Designing a minibinder against a Micrococcaceae response regulator

The surface we are looking at belongs to a response regulator from Micrococcaceae. It consists of a helix near the start of the chain, a later loop, and the first turns of the helix that follows. Its middle is hydrophobic, with aspartates at one edge and arginines at another, and a helical binder of 64 residues lies across it.

The target sequence: MRKTAVIIDDDLDVRGLIQGILVNAGLEVHAADSGAAGVEAVRRHGPDIIVLDFGLPDFNGVEAARRIRGFSSAPILMLTGHEDLADTPFAAGIHDLMAKPFSPRELRLRVEKLLSSDEQTGMQPD

The starting binder: MEELEREYEKDREELKKVIETLLKQYPKDTERIWESGPRMIEKELGPYFARLFKEEFKRLREKQ

Predicted complex (target, then binder):
């Protein structure tokens, strides 16, 4: 059963980049170009993970996460600018923050880690 | 030292695969991706990857 992701970012190129990374990782990907569209996409598709940009055209990613948490427990990975990382409120059930710039491999590994943590706790790396 | 270089090589290979996927998924957007992609990559992934994006995108596009 293939895992599903929702990407929420208003930049067409950024959405494409992240979609390419996650498709290559074997996920089914749905994308949205605003906070409102993103909240609706999460409601509609019930993804296993949400990749959410802080800078959205209608409201910021923290507000989008707050709205999503009203009906979804899926892990949220928020992407934020380096200068925003220290000042970004860690609230609204955001599971992880990733500073820009990030590598494609780093994004994939972080997503895979969040998906793995959500499924089980029994496999220890020791 | 060797470990760090291997990590960079892994990052390069993953970016190459992403570019291949972008070209397959958005064949009609190739010129847009070429024109806007490097600036976006620099912002999102940093200047090293922006330079690498330009090199690999050009190489892959010319093979087609």
């Amino acid at each position: 059963m293939r895992k599903t992701a929702v990407i929420i970012d208003d930049d067409l190129d950024v959405r494409g980049l992240i979609q390419g990374i996650l498709v290559n990782a074997g996920l089914e990907v749905h994308a949205a170009d605003s906070g409102a569209a993103g909240v609706e996409a999460v409601r509609r598709h019930g993804p296993d993970i949400i990749v959410l940009d802080f800078g959205l055209p209608d409201f910021n990613g923290v507000e989008a996460a707050r709205r999503i948490r009203g009906f979804s427990s899926a892990p949220i990975l928020m992407l934020t600018g380096h200068e925003d990382l220290a000042d970004t409120p860690f609230a609204a059930g955001i599971h992880d923050l990733m500073a820009k710039p990030f590598s494609p491999r780093e994004l994939r590994l972080r997503v895979e880690k969040l998906l793995s943590s959500d499924e089980q706790t029994g496999m220890q790396p020791d | 030292m060797e470990e760090l270089e291997r990590e960079y090589e892994k990052d390069r290979e993953e970016l190459k695969k992403v570019i291949e996927t972008l070209l397959k998924q958005y064949p009609k957007d190739t010129e847009r991706i070429w024109e806007s992609g490097p600036r976006m990559i620099e912002k999102e992934l940093g200047p090293y990857f922006a330079r690498l994006f330009k090199e690999e995108f050009k190489r892959l596009r010319e093979k087609q």

All structures and binding effects here are computed, and none is measured. Each variant makes replacements in the baseline, the best binder so far, and is compared with it.

1. We begin with V18Q+Y26Q+R32K+L45K. Binder Val18 touches target Ile21, binder Tyr26 hydrogen-bonds to target Gln19, and binder Arg32 rests on target Leu12. Binder Leu45 sits among target Leu17, Phe102, Ser103 and Pro104. After these replacements, predicted affinity is lower, and we keep the starting design. No reliable bound structure emerges. Polar groups at 18 and 45 probably suit their hydrophobic surroundings poorly, though we cannot apportion blame.

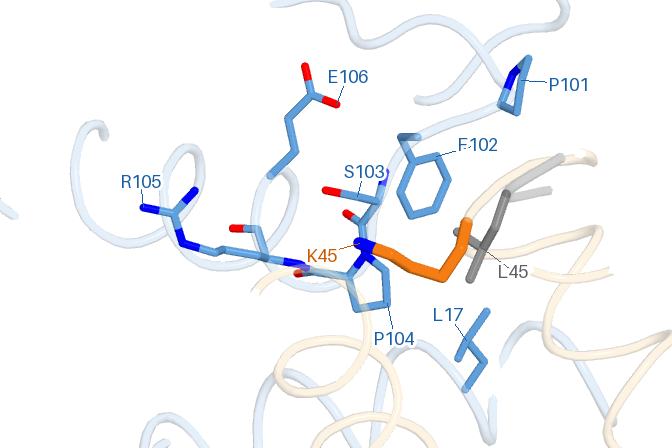
L45K near target Leu17, Phe102 and Pro104, with the variant laid onto the earlier design's pose, the old side chain gray, the new one orange and target residues blue. The close-ups each come from a single predicted structure, whose polar contacts are dashed; the discussion ignores those that don't recur across predictions.

2. Next is T21I+L22M+E44V. Binder Thr21 touches target Gly20 and hydrogen-bonds to target Asn24, while binder Leu22 meets target Gly16. Binder Glu44 contacts target Val14, forms a salt bridge with target Lys100, and shares a backbone hydrogen bond with target Phe102. With these replacements, the binder is predicted to bind more avidly, and this becomes the baseline. Binder Ile21 now meets target Val23 and Asn24, and binder Met22 reaches target Leu17. Binder Val44 keeps the backbone bond and nestles against target Val14, Leu17 and Phe102. Together, the hydrophobic contacts seem to outweigh the lost polar ones.

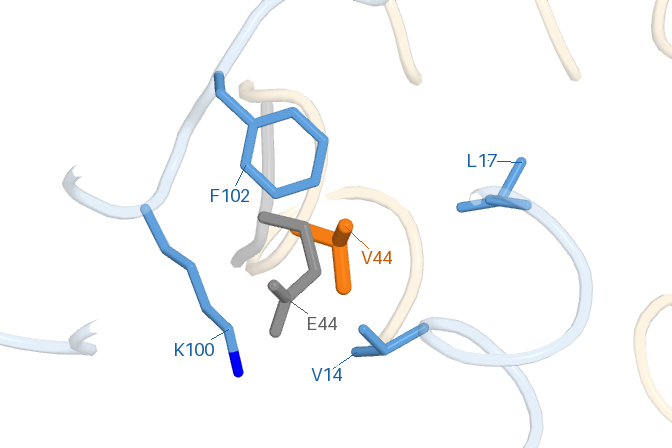
E44V with target Val14, Leu17, Lys100 and Phe102.

3. Now take M22Q+Q25R+L45D. Binder Met22 and Leu45 both contact target Leu17, the latter also target Pro104, and binder Gln25 grazes target Val23. If these replacements are introduced, the computed verdict is severe impairment, so we discard them. The complex cannot be placed with confidence. Burying an amide and a carboxylate beside target Leu17 would cost them their water, a plausible reason.

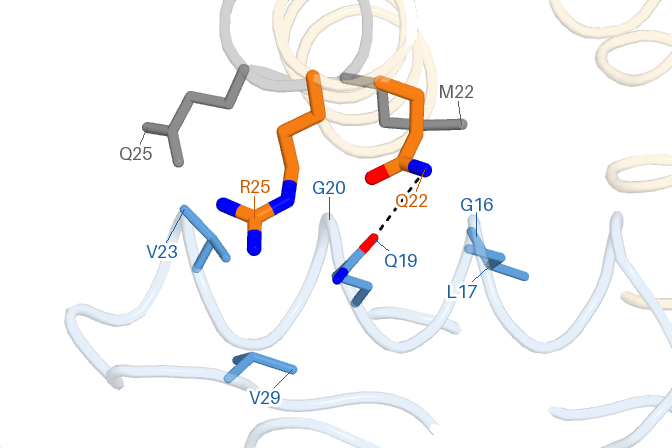
M22Q and Q25R with target Leu17, Gln19 and Val23.

4. Consider Y8R+I19V+Y26F+K43R. Binder Tyr8 and Ile19 make no lasting target contact, binder Tyr26 lies on target Gln19 and Val23, and binder Lys43 brushes target Lys100 and Pro101. The modeled combination appears to enhance binding, and we adopt it. Binder Phe26 keeps the ring's contacts, while positions 8 and 19 stay off the interface. Binder Arg43 forms a salt bridge with target Asp11, and binder Arg32 gains one with target Asp13. Pairing with this acidic edge may account for the gain.

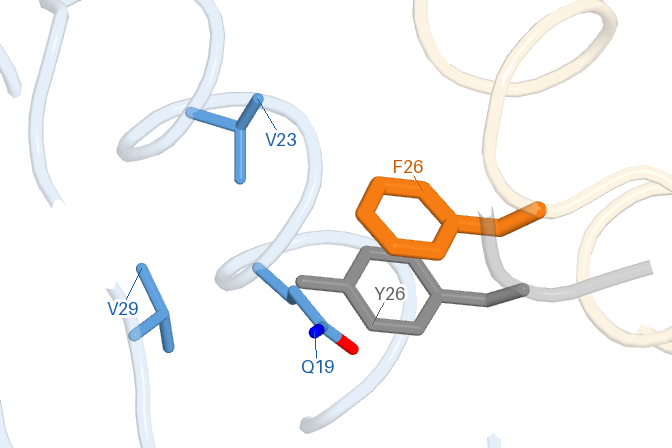
Y26F with target Gln19, Val23 and Val29.

5. Here we have I41V alone. In the current baseline, binder Ile41 has no persistent contact with the target. Judged against that baseline, the replacement confers improved predicted binding and is carried forward. Binder Val41 only skims target Leu17, but its neighbors shift: binder Ile21 gains target Gly20, and binder Gln25 hydrogen-bonds to target Gln19. Other contacts lapse, so the benefit may be a subtle resettling of the helices.

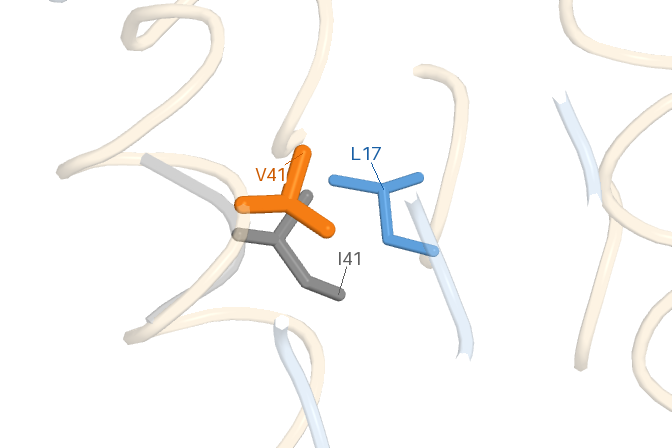
I41V beside target Leu17.

6. We turn to D11S+E14Q+F26M. Binder Asp11 grazes target Ser103 and Arg105. Binder Glu14 lies against target Pro104, Arg105 and Arg108, forming a salt bridge with the last, and binder Phe26 covers target Gly16 and Gln19. For this variant, predicted affinity falls, and the baseline stands. Binder Ser11 remains peripheral, binder Gln14 trades the bridge for hydrogen bonds to the target backbone, and binder Met26 moves to target Leu12. Removing two negative charges near the arginines is a likely cost.

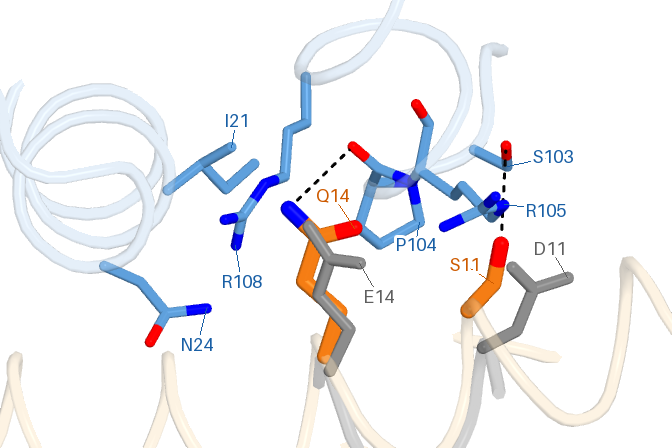
E14Q and D11S with target Ser103, Pro104, Arg105 and Arg108.

7. Now E14Q comes by itself, again replacing the binder glutamate that pairs with target Arg108. After this replacement, predicted affinity is much lower, and we set it aside. Binder Gln14 retains only target Pro104, and binder Lys10 loses target Arg105. Glutamine is about the size of glutamate, so the charge probably matters. The contacts do not settle why the previous combination suffers less.

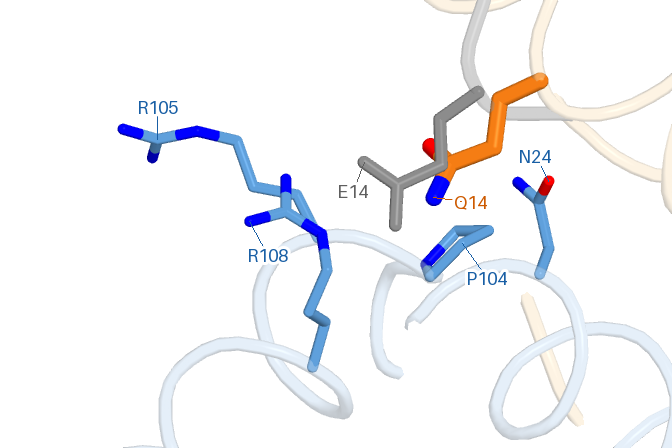
E14Q with target Pro104, Arg105 and Arg108.

8. Next comes K10R+E14D+V18A+M40Q. Binder Lys10 rests on target Arg105 despite their like charges, and binder Glu14 bridges to target Arg108. Binder Val18 touches target Gly20 and Ile21, and binder Met40 spans target Asp13, Val14 and Leu17. With these replacements, the binder is expected to bind far less avidly, so none is kept. Binder Asp14 preserves the bridge but loses the packing, and binder Arg10 faces target Arg108. Binder Ala18 keeps its neighbors, while binder Gln40 leaves the hydrophobic residues for target Asp11 and Asp13. Apparently the bridge cannot make up for thinner packing.

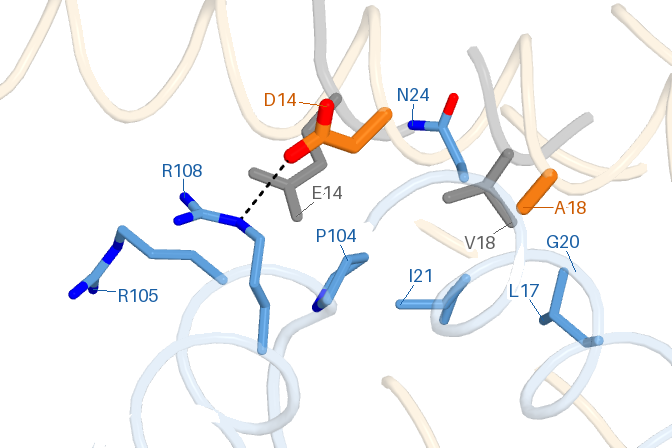
E14D and V18A with target Gly20, Ile21, Pro104 and Arg108.

9. Take Q25L, where binder Gln25 hydrogen-bonds to target Gln19. If it is introduced, the computed verdict is improvement, and we have a new baseline. Binder Leu25 lies across target Gln19 and Val23. An exposed hydrogen bond competes with water, so covering the valine with a hydrophobic side chain may be worth more.

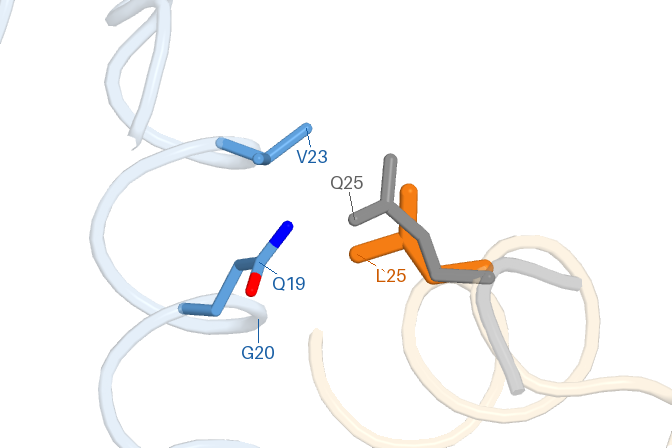
Q25L with target Gln19, Gly20 and Val23.

10. In L15M, we replace a binder leucine that lightly contacts target Pro104. The modeled change appears to impair binding, and leucine stays. Binder Met15 makes no lasting target contact, and binder Glu7 and Lys10 both lose target Arg105. The branched leucine may hold this end of the helix in place better than flexible methionine.

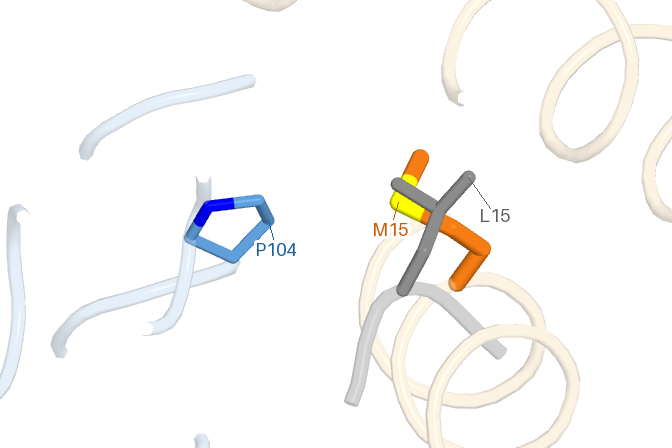
L15M near target Pro104.

11. Now consider E2S+F49A+L52V. Binder Phe49 leans on target Ser103 and Pro104, while binder Glu2 and Leu52 are off the interface. Against the baseline, these replacements confer improved predicted binding, and we keep them all. None of the new side chains holds a target contact, so the contacts do not explain the gain. The ring at 49 does seem dispensable.

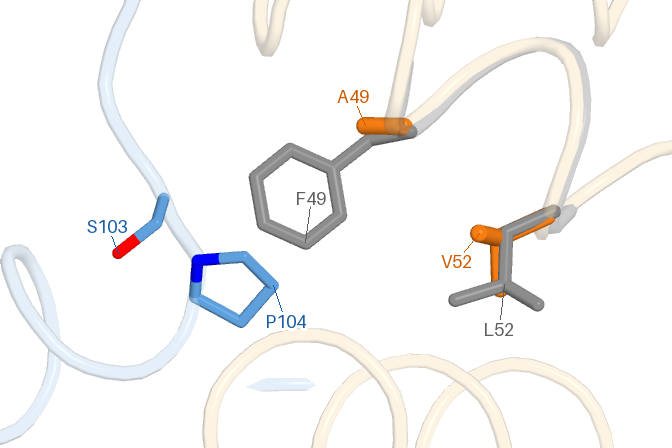
F49A and L52V with target Ser103 and Pro104.

12. We look at V18A alone, with binder Val18 seated on target Gly20 and Ile21. For this variant, predicted affinity falls sharply, and valine stays. Binder Ala18 touches the same residues, but binder Glu14 loses target Pro104, binder Phe26 loses target Gln19, and binder Val44 loses target Leu17. Valine's bulk probably fills the space beside the glycine and sets how the whole binder sits.

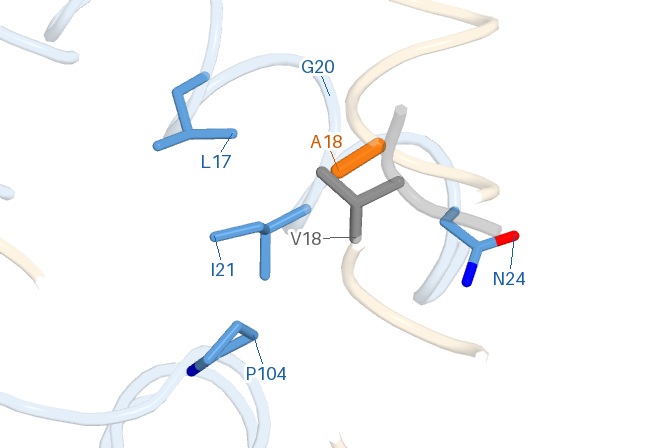
V18A with target Leu17, Gly20 and Ile21.

13. Next is K10A+E14R+I21V. Binder Lys10 touches target Arg105, binder Glu14 pairs with target Arg108, and binder Ile21 meets target Val23 and Asn24. After these replacements, predicted affinity is much lower, and we drop them. No trustworthy complex is obtained. Repulsion between binder Arg14 and the target arginines is the natural suspect, though the other replacements may contribute.

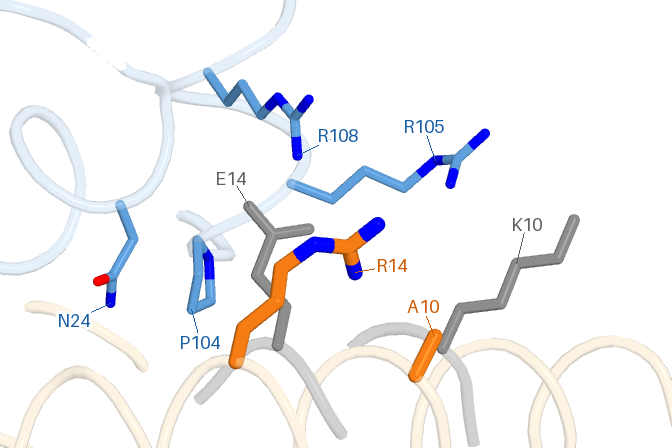
E14R and K10A with target Pro104, Arg105 and Arg108.

14. With E20R, we reverse the charge of a binder residue that has no regular target contact. The binder is predicted to bind about as before, and the baseline is unchanged. Binder Arg20 also stays clear of the target, presumably why its charge matters little.

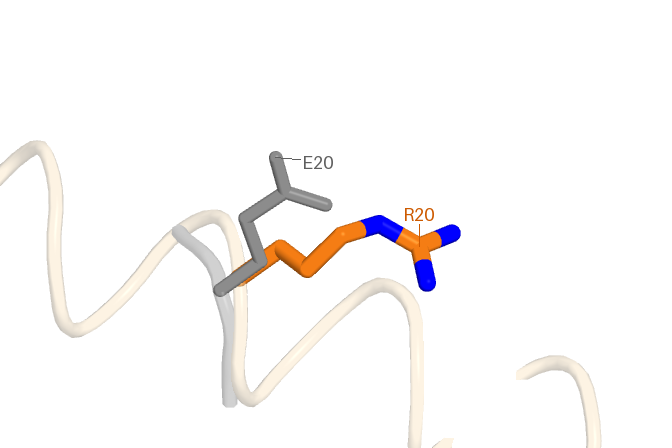
E20R, with no target residue close enough to draw.

15. Now take T30Q+Y48E+R51E, at binder positions that all lack lasting target contacts. If these replacements are introduced, the computed verdict is improvement, and we carry them forward. The new residues stay off the interface too, so contacts offer no explanation. Effects on the binder's fold or overall charge are possibilities.

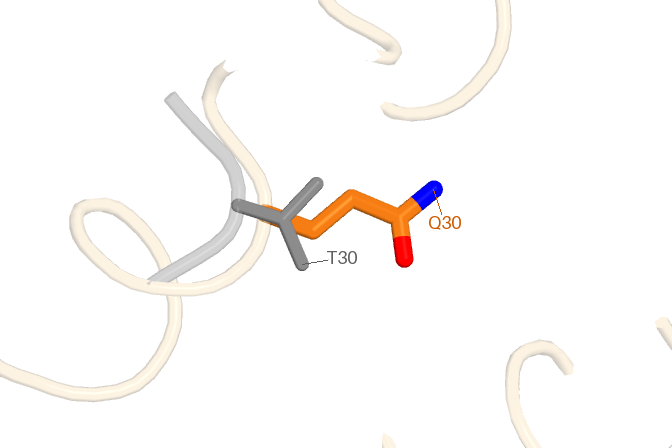
T30Q, with no target residue close enough to draw.

16. Consider S2E+Q30T+A49F, which restores starting residues at binder positions currently off the interface. The modeled combination appears to impair binding, so the baseline holds. Binder Phe49 regains target Pro104, while positions 2 and 30 remain apart from the target. The contacts leave the loss unexplained, and an added contact need not mean a better design.

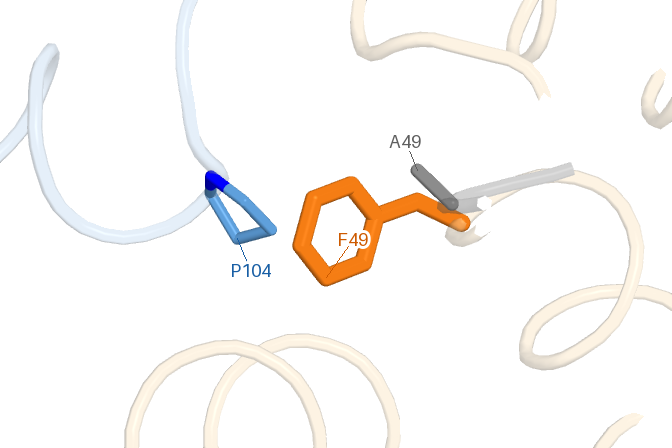
A49F beside target Pro104.

17. In E7N, we replace a binder glutamate that forms a salt bridge with target Arg105. Against the baseline, this confers essentially no change in predicted binding, and we keep glutamate. Binder Asn7 only brushes the arginine. That bridge, at the rim and probably well hydrated, seems to contribute little.

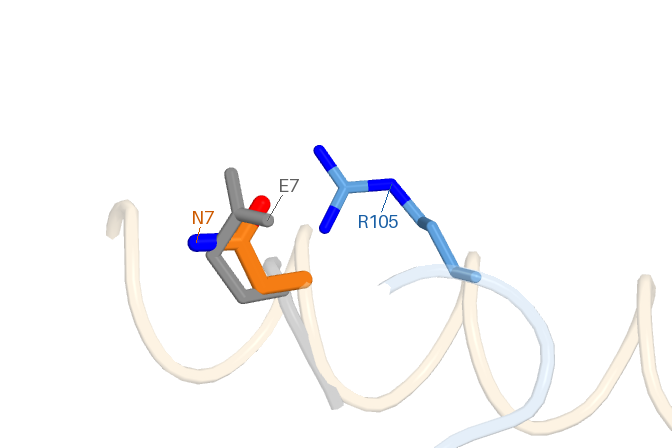
E7N beside target Arg105.

The best design is therefore variant 15, predicted to bind far better than the start, with a confidently modeled interface.

Its sequence: MSELEREREKDREELKKVVEIMLKLFPKDQERIWESGPRMVERVLGPEAAEVFKEEFKRLREKQ

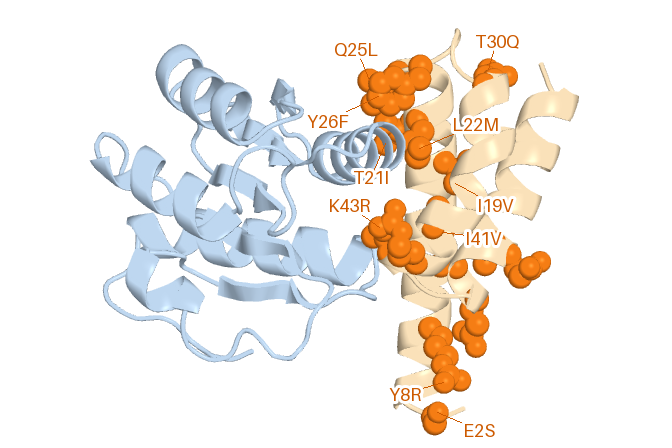
The final complex, with the target pale blue, the binder pale orange, and side chains that differ from the start as orange spheres.

So what does this target want? The predictions favor glutamate at binder position 14, against target Pro104, Arg105 and Arg108, and valine at binder position 18, over target Gly20 and Ile21. Single replacements show these two most clearly. They also favor leucine at binder positions 15 and 25, by target Pro104 and Val23 respectively, and valine over isoleucine at binder position 41.

With evidence only from combinations, they favor hydrophobic cover: binder Met22, Met40, Val44 and Leu45 around target Leu17, and binder Ile21 and Phe26 along the same target helix. At the acidic edge, binder Arg32 and Arg43 pair with target Asp13 and Asp11, and binder position 44 keeps its backbone bond to target Phe102.

The predictions argue against neutralizing or reversing the charge at binder position 14, shrinking binder Val18, or putting polar and charged groups into the hydrophobic center. Binder positions 7 and 20 look tolerant, and binder position 49 needs no aromatic ring.